The surface we are looking at is built mostly from beta strands, with exposed aromatic and aliphatic side chains set among many acidic and polar ones. It belongs to a CARDB domain-containing protein from unclassified Halobacteriales, and the binder that covers it is an antibody Fv. Every structure and binding effect described here, however plausible, is a prediction and has not been measured.

Here is the target: MVREDEDSGAETVKVEGEAENVSGGELDYAEVEVKFYEGDTLAESFLDNINGWSAGETWAFEVQYSGIGEDAAAITDYEIRAGTSL

And here is the starting antibody: VH: QVQLQQSGAEVKKPGESLKISCEASGYNLTNLWIGWVRQMPGKGLEWMGIIFLKNDFTRYSPPFQGQVTITADRSITTAYLEWSSLKASDTAMYYCARHHHTWDDRYLDPWGQGTLVTVSS VL: DIQMTQSPDSLAVSLGERATINCESSQTIYDDYDDKNYLAWYQQKPGQPPKLLISWASRRASGVPDRFSGSGSGTSFTLTISSLQAEDVAVYYCQQLLDLPGTFGQGTRLEIK

Here is the predicted structure of the unmutated complex.
Amino acid sequence: MVREDEDSGAETVKVEGEAENVSGGELDYAEVEVKFYEGDTLAESFLDNINGWSAGETWAFEVQYSGIGEDAAAITDYEIRAGTSL
Amino acid sequence: QVQLQQSGAEVKKPGESLKISCEASGYNLTNLWIGWVRQMPGKGLEWMGIIFLKNDFTRYSPPFQGQVTITADRSITTAYLEWSSLKASDTAMYYCARHHHTWDDRYLDPWGQGTLVTVSS
Amino acid sequence: DIQMTQSPDSLAVSLGERATINCESSQTIYDDYDDKNYLAWYQQKPGQPPKLLISWASRRASGVPDRFSGSGSGTSFTLTISSLQAEDVAVYYCQQLLDLPGTFGQGTRLEIK
């Protein structure tokens, strides 16, 4: 989990990473979904996705929480799920 | 919450092009999926297709593949449904809806008010 | 594609009585991984857009009266209105959202007897 502009009205929070397509062929669709939490309470979930992911290619995904400032600062944890089904 | 506003009713002739719009407003517009649904006069609901506004990912129901084009303008949170050449059989009500497609939510809510398209000679 | 078939096509029910609408999918829309049935129900009154009633087969949407309930699993689902009110006159649609295209049933018209 990555924060920018901490302790400000412009604070943001996101989850980022990389995935490699090792399936041996093009994947028509892939996604990463992230649930953002304030403590034990689900705040909201968001996703990033890719269309036509080439064999052997690395996808740099980024899932950003839509809240800013105090709303972003309140996020304390996350859960992540990846999938190739639509 | 999110609200969806569609463009106004259209009366067109066969062979004409048309682009109708669905503008989303409110908060939590990041990662917005917009779906399009057709309802022919006196008929039921038909799922046409979906678009993800973040990156323009689209998927169509087979009968609509190649018959319409779904696009978006992320800068104004608007999805579009477009015909290059209308047919009389395109006469219908067209709804947009926010398409929830997450771990916890699978449904269409809210719906736009609908855009009536009438195609006649 | 997953086909959705509703029954009956129409029904008439007296005020205050129970209305039952069935929906059947051509294949299971239950997912063992998350233990959920990918079914939604919608109400469409004349001249209005559809309105969400039920998601996950049984979860009522916000503001939907308690007389509306959903049940079923796998391939067979039911929408029940426990005490029909005059404002419940509408067409009701089920929809599967396990796979795209998110297909609708053909609709069931509900009328007051």

Numbering runs sequentially along each chain. Antibody residues carry the label VH or VL, and unlabelled residues are the target's. At the outset VH makes most of the contacts, with its CDR-H1 loop by Phe46 and Leu47, CDR-H2 around Asn49, and CDR-H3 over Glu33 and Lys35.

## Design 1: VH 29

We begin by mutating VH leucine 29 to phenylalanine, and the modelled interface improves. The leucine, in CDR-H1, has no lasting contact with the target, whereas the phenylalanine rests against Gln64 and Ser66. The larger ring probably fills space that leucine leaves open. We carry this mutation forward.

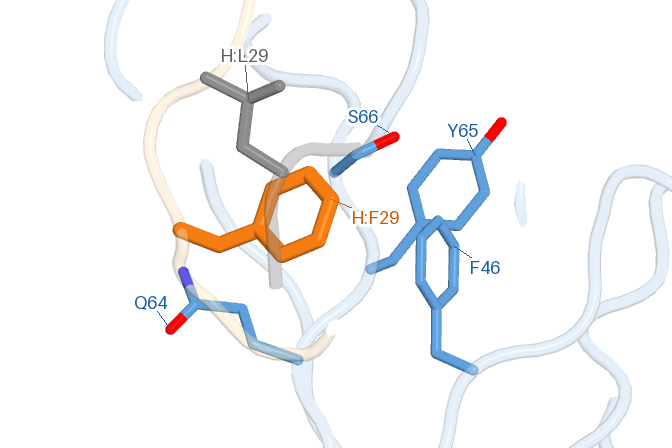
VH leucine 29 to phenylalanine, with the old side chain gray, the new one orange, and target residues including Gln64 and Ser66 blue. The close-ups each come from a single predicted structure, whose polar contacts are dashed; the text follows the consensus of the predictions, so the two can differ.

## Design 2: VH 52 and 103

Next come VH phenylalanine 52 to proline and VH tryptophan 103 to phenylalanine. This is expected to be a much weaker binder than the best design so far. Beforehand, VH Phe52 in CDR-H2 covers Leu47, Asp48 and Asn49, while VH Trp103 in CDR-H3 spans Glu33, Lys35, Ile80 and Arg81. Afterwards the antibody cannot be placed reliably. Lost aromatic surface is a plausible cause, and proline may also distort its loop.

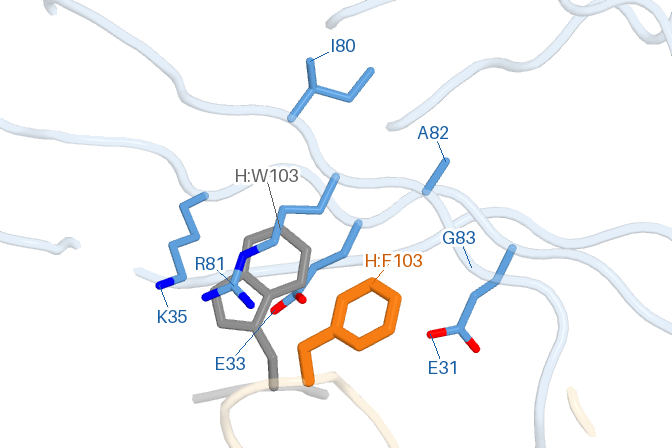
VH tryptophan 103 to phenylalanine, near Glu33, Lys35, Ile80 and Arg81.

## Design 3: VH 52 and 102

With VH phenylalanine 52 to valine and VH threonine 102 to methionine, the modelled interface deteriorates sharply. The original ring lies over Leu47 through Asn49, and the threonine sits against Ser45. The new complex is too uncertain to read contacts from. Valine may be too small, or methionine too long, and we cannot tell which matters.

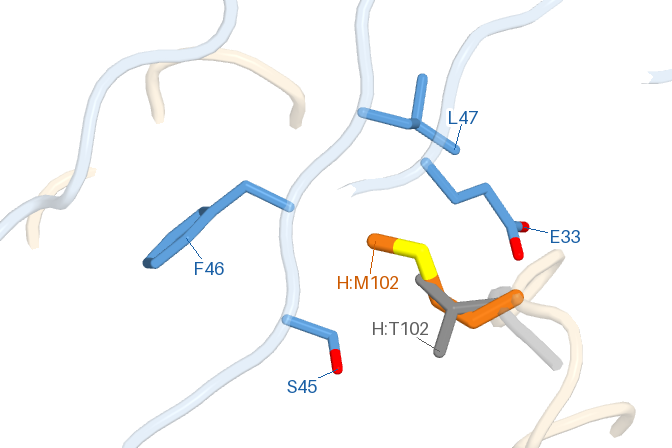
VH threonine 102 to methionine, with Glu33, Ser45, Phe46 and Leu47.

## Design 4: VH 30 and VL 32

Now take VH threonine 30 to aspartate together with VL aspartate 32 to phenylalanine. The result is expected to be a stronger binder. VH Asp30 leans on Phe46, where threonine had no regular contact, and neighbouring VH Asn31 gains a hydrogen bond to the Ser45 backbone. VL position 32, in CDR-L1, has no stable partner in either form. The visible gains are in CDR-H1, though either mutation could contribute. Both stay.

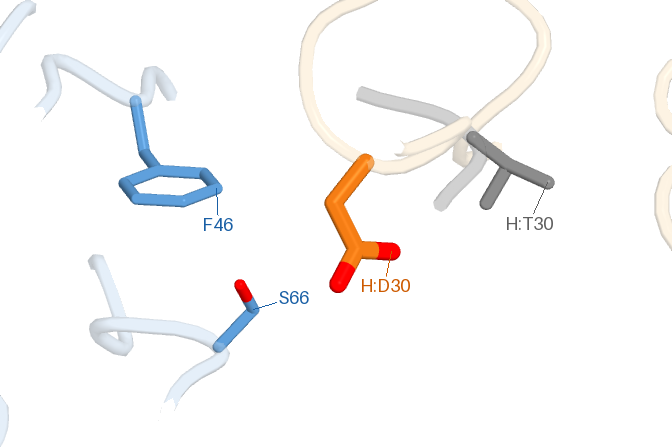
VH threonine 30 to aspartate, beside Phe46 and Ser66.

## Design 5: VH 31 and 54

Mutating VH asparagine 31 to tyrosine and VH lysine 54 to tyrosine makes the modelled interface deteriorate badly. VH Asn31 hydrogen-bonds to Glu44 and the Ser45 backbone, and its replacement keeps only the contact with Phe46. In CDR-H2, VH Lys54 bonds to the Leu47 backbone, while tyrosine there finds no partner. Bulky rings apparently cannot reproduce these polar contacts.

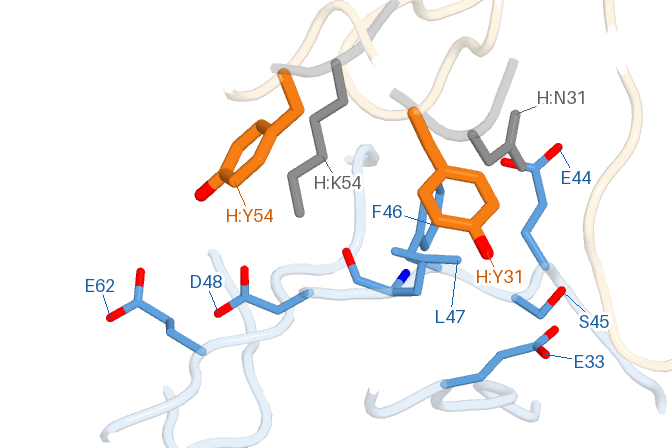
VH asparagine 31 to tyrosine and VH lysine 54 to tyrosine, along Glu44 through Asp48.

## Design 6: VH 33

VH tryptophan 33 to phenylalanine, on its own, is expected to give a weaker binder. This CDR-H1 tryptophan touches both Leu47 and Leu86, but phenylalanine reaches only Leu47. Being aromatic seems insufficient here: it probably takes the breadth of the indole ring to bridge these leucines.

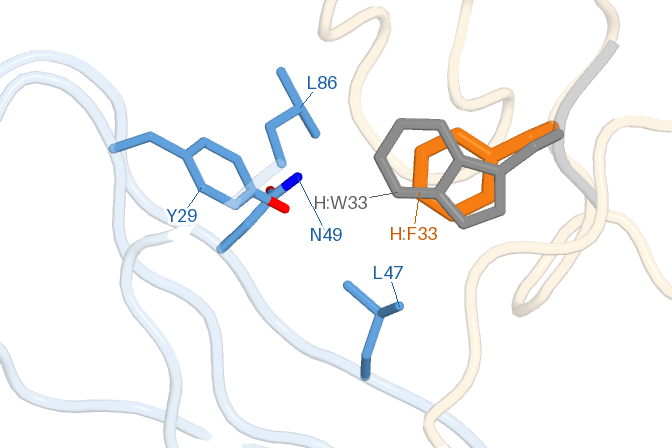
VH tryptophan 33 to phenylalanine, among Tyr29, Leu47, Asn49 and Leu86.

## Design 7: VH 106 and VL 99

Here we pair VH arginine 106 to glutamine with VL aspartate 99 to asparagine, and the modelled interface improves. Neither side chain at VH 106 engages the target steadily. In CDR-L3, the aspartate grazes Leu86, and the asparagine grazes Ser85 as well. Elsewhere, VH His101 settles against Glu31 and VH Arg59 leaves Leu86. These small shifts do not clearly explain the gain. We keep both mutations.

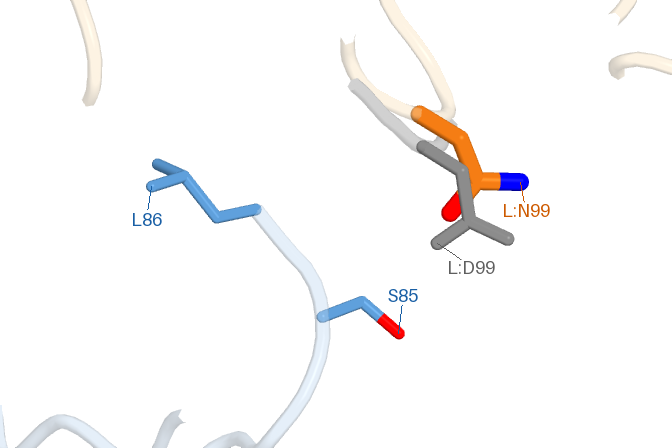
VL aspartate 99 to asparagine, next to Ser85 and Leu86.

## Design 8: VH 104 and VL 100

The mutations are VH aspartate 104 to asparagine and VL leucine 100 to glutamine, and we expect a far weaker binder. The salt bridge from VH Asp104 to Lys35 becomes a hydrogen bond from a neutral amide. VL Gln100 still touches Leu86, but the backbone-to-backbone hydrogen bond that VL Leu100 made with it is gone. Either loss could matter, and added packing in CDR-H2 does not make up the difference.

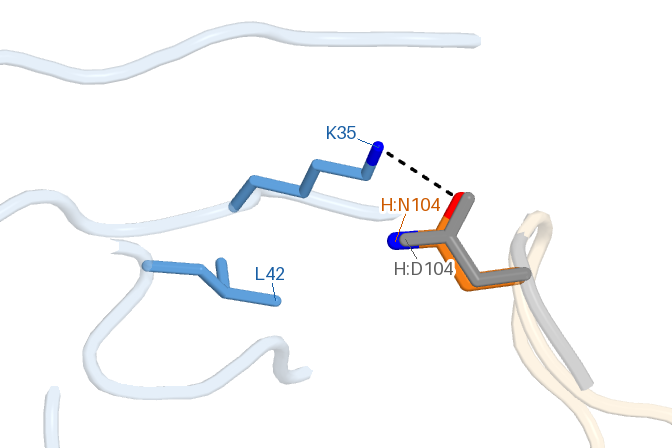
VH aspartate 104 to asparagine, with Lys35 and Leu42.

## Design 9: VH 28 and VL 98

VH asparagine 28 to aspartate and VL leucine 98 to lysine leave the modelled interface essentially unchanged. Aspartate preserves the asparagine's hydrogen bond to Ser66, and lysine, like leucine, only brushes Leu86. These peripheral positions seem to tolerate charge, but design 7 remains the best design so far.

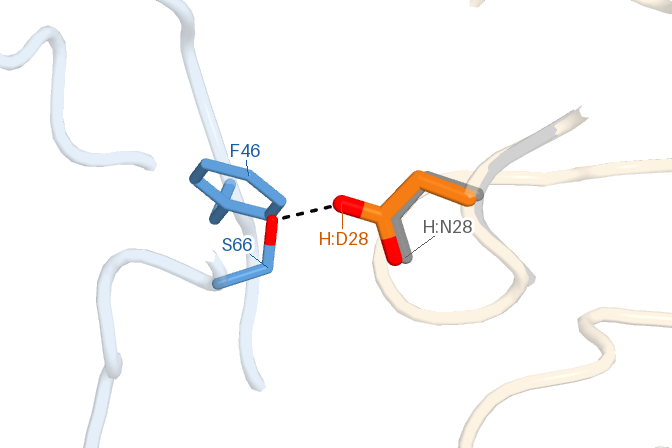
VH asparagine 28 to aspartate, near Phe46 and Ser66.

## Design 10: VH 54 and 59

In CDR-H2, we try VH lysine 54 to serine and VH arginine 59 to serine. The modelled interface deteriorates severely. The lysine's bond to the Leu47 backbone disappears, as do the arginine's salt bridge with Asp28 and its hydrogen bonds to Asn51 and the Asp28 backbone. Serine is presumably too short to reach these partners, and the pair also removes positive charge facing an acidic surface.

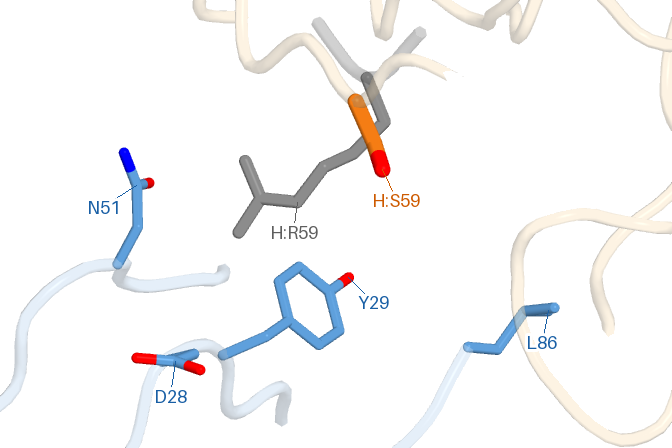
VH arginine 59 to serine, with Asp28, Tyr29, Asn51 and Leu86.

## Design 11: VH 57 and 103

Combining VH phenylalanine 57 to serine with VH tryptophan 103 to valine is expected to produce a much weaker binder. VH Phe57 had rested on Tyr29, Asn51 and Leu86, and VH Trp103 had stretched from Glu33 and Lys35 across to Glu79, Ile80 and Arg81. No trustworthy arrangement emerges for the mutant. The likely problem is that small side chains cannot cover these broad patches.

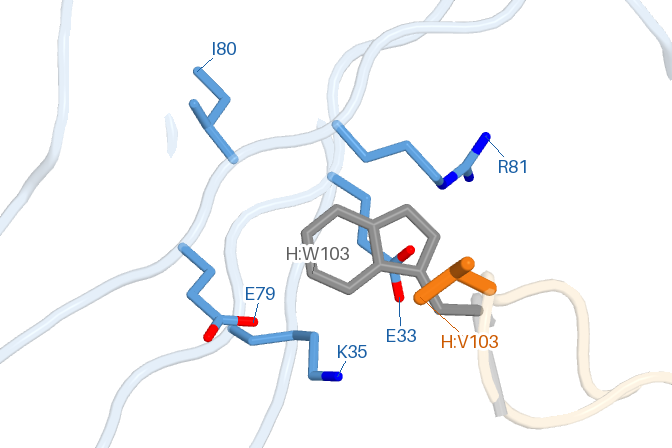
VH tryptophan 103 to valine, by Glu33, Lys35 and Glu79 through Arg81.

## Design 12: VH 31 and 33

Back in CDR-H1, with VH asparagine 31 to glutamate and VH tryptophan 33 to tyrosine, the modelled interface deteriorates greatly. The glutamate abandons Glu44, Ser45 and Phe46 for Val63 and Gln64, perhaps repelled by Glu44. The tyrosine keeps Leu47 and hydrogen-bonds to Tyr29 and Asn49, but loses Leu86. VH Asn28 and VH Lys54 also lose their hydrogen bonds. Notice that new bonds need not compensate for those they displace.

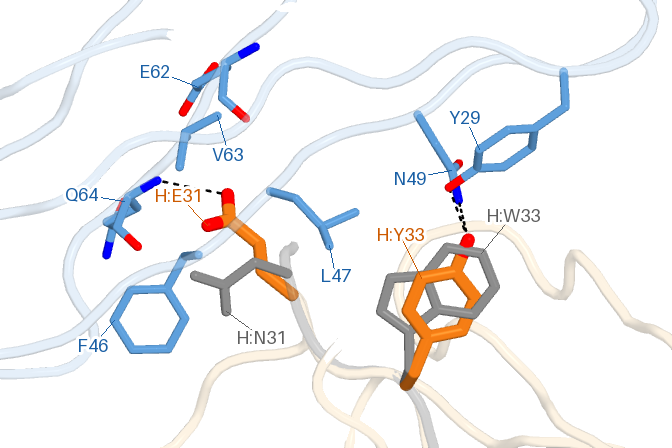
VH asparagine 31 to glutamate and VH tryptophan 33 to tyrosine, near Tyr29, Leu47, Asn49, Val63 and Gln64.

## Design 13: VH 28

VH asparagine 28 to threonine is predicted to bind about as well as the best design so far. A hydrogen bond to Ser66 gives way to simple packing against it, while VH Tyr27 picks up a bond to Glu44. The exchange looks roughly even, and we retain the asparagine.

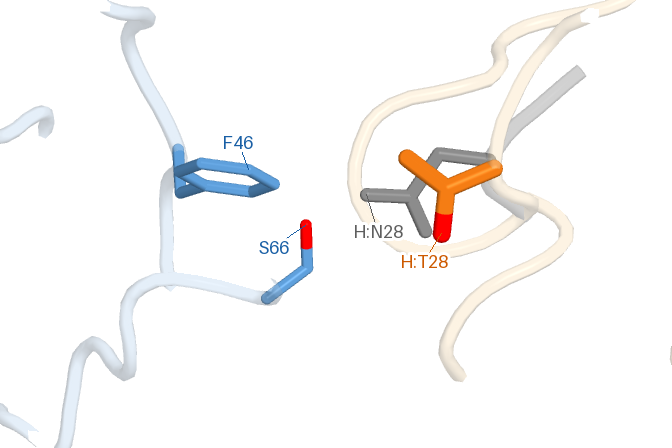
VH asparagine 28 to threonine, beside Phe46 and Ser66.

## Design 14: VH 102 and VL 98

After VH threonine 102 to serine and VL leucine 98 to valine, the modelled interface holds steady. Both versions of VH 102 only skim Glu33 and Ser45. At VL 98, leucine lightly touches Leu86, and valine adds an equally faint touch on Ser85. There is probably little to lose by trimming either, and neither mutation is kept.

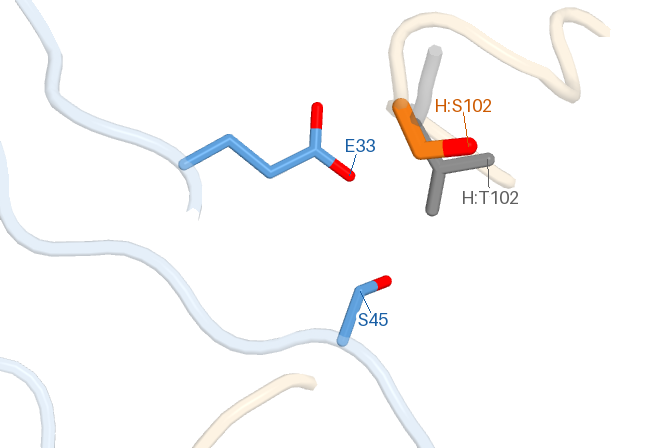
VH threonine 102 to serine, with Glu33 and Ser45.

## Design 15: VL 58

Over in CDR-L2, VL serine 58 to phenylalanine makes no appreciable difference to predicted binding. Neither side chain makes sustained contact with the target. A salt bridge does appear between VL Asp34 and Arg81, but it brings no evident overall benefit, so the serine stays.

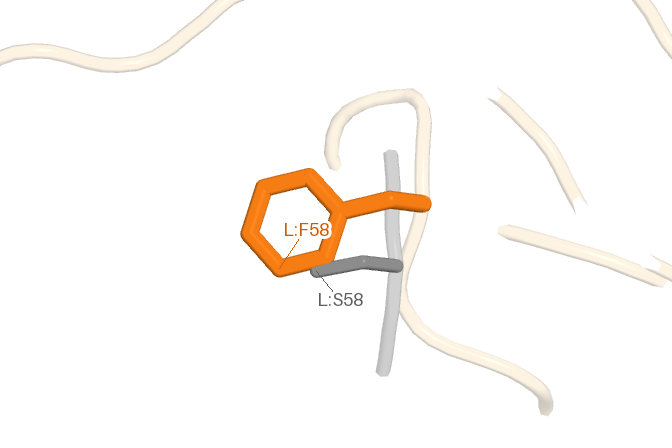
VL serine 58 to phenylalanine, with no target residue near enough to show.

## Design 16: VH 30

We return to CDR-H1 for VH aspartate 30 to leucine, which is expected to make a stronger binder. Aspartate touches only Phe46, whereas leucine also reaches Gln64 and Ser66. A nonpolar side chain probably suits the Phe46 ring better, and it removes a negative charge near an acidic target. Meanwhile VH Lys54 gains a hydrogen bond to the Glu62 backbone, and VH Asn28 trades its bond to Ser66 for packing. This becomes the best design so far.

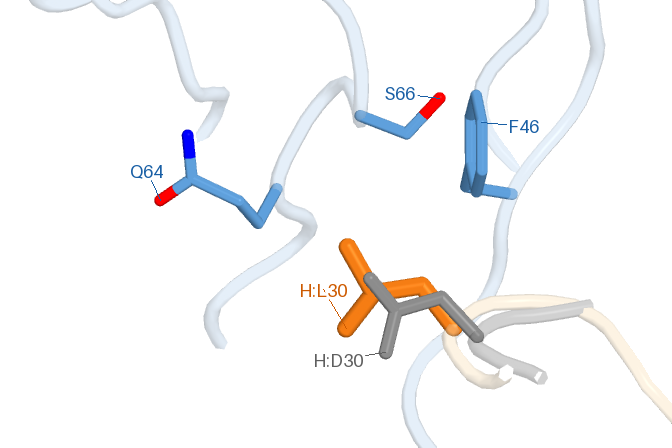
VH aspartate 30 to leucine, among Phe46, Gln64 and Ser66.

## Design 17: VH 30 and 31

When we mutate VH leucine 30 to glutamine and VH asparagine 31 to isoleucine, the modelled interface deteriorates. Both newcomers still touch Phe46. However, glutamine gives up Gln64 and Ser66, and the hydrogen bonds to Glu44 and Ser45 vanish with the asparagine. This stretch seems to prefer nonpolar followed by polar, though the pairing hides each mutation's share.

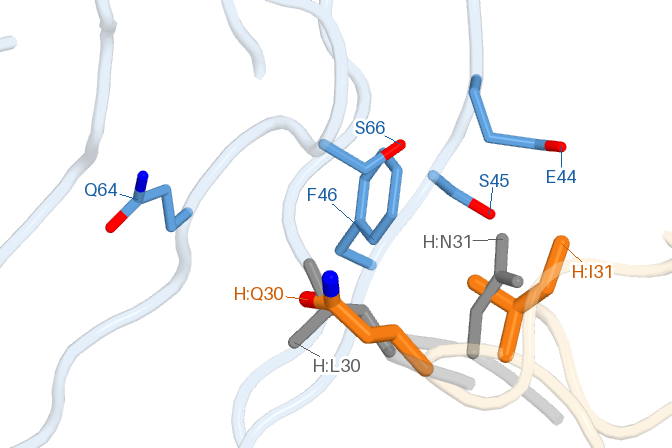
VH leucine 30 to glutamine and VH asparagine 31 to isoleucine, with Glu44, Ser45, Phe46, Gln64 and Ser66.

## Design 18: VH 54

With VH lysine 54 to threonine alone, the antibody is expected to be a far weaker binder. Lysine forms a salt bridge with Asp48 and hydrogen-bonds to the backbones of Leu47 and Glu62. Threonine holds none of these, and VH Asn31 also loses Glu44. The position appears to need both length and positive charge, which fits the earlier designs carrying tyrosine and serine.

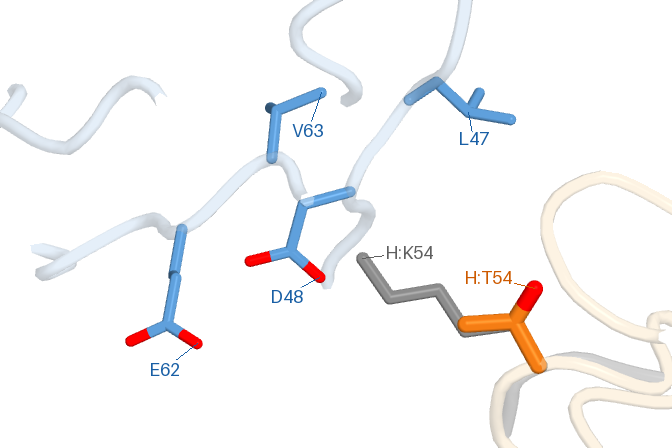
VH lysine 54 to threonine, near Leu47, Asp48, Glu62 and Val63.

## What this target wants

The best design overall is design 16, expected to be a much stronger binder than the starting antibody. Its net mutations are VH leucine 29 to phenylalanine, VH threonine 30 to leucine, VH arginine 106 to glutamine, VL aspartate 32 to phenylalanine and VL aspartate 99 to asparagine.

Here is its sequence: VH: QVQLQQSGAEVKKPGESLKISCEASGYNFLNLWIGWVRQMPGKGLEWMGIIFLKNDFTRYSPPFQGQVTITADRSITTAYLEWSSLKASDTAMYYCARHHHTWDDQYLDPWGQGTLVTVSS VL: DIQMTQSPDSLAVSLGERATINCESSQTIYDFYDDKNYLAWYQQKPGQPPKLLISWASRRASGVPDRFSGSGSGTSFTLTISSLQAEDVAVYYCQQLLNLPGTFGQGTRLEIK

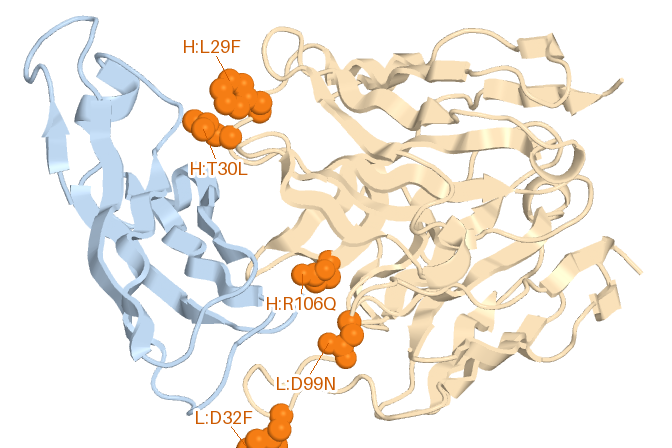
The final complex, with the target pale blue, the antibody pale orange, and side chains that differ from the start as orange spheres.

The predictions favor sizeable nonpolar side chains at VH 29 and 30, against Phe46, Gln64 and Ser66. They favor tryptophan at VH 33, bridging Leu47 and Leu86, and lysine at VH 54, reaching Asp48 and the nearby backbone. Single mutations support each of these choices.

Paired mutations suggest, less directly, keeping the aromatic cover of VH Phe52, VH Phe57 and VH Trp103, along with VL Leu100 against Leu86. They also point to matched polar partners: VH Asn31 for Glu44 and Ser45, VH Arg59 for Asp28, and VH Asp104 for Lys35. There appears to be more freedom at VH 28, VL 58 and VL 98. The changes to avoid, on these predictions, are shrinking the central aromatics, neutralizing the salt bridges, and replacing a well-placed hydrogen-bonding side chain with mere bulk.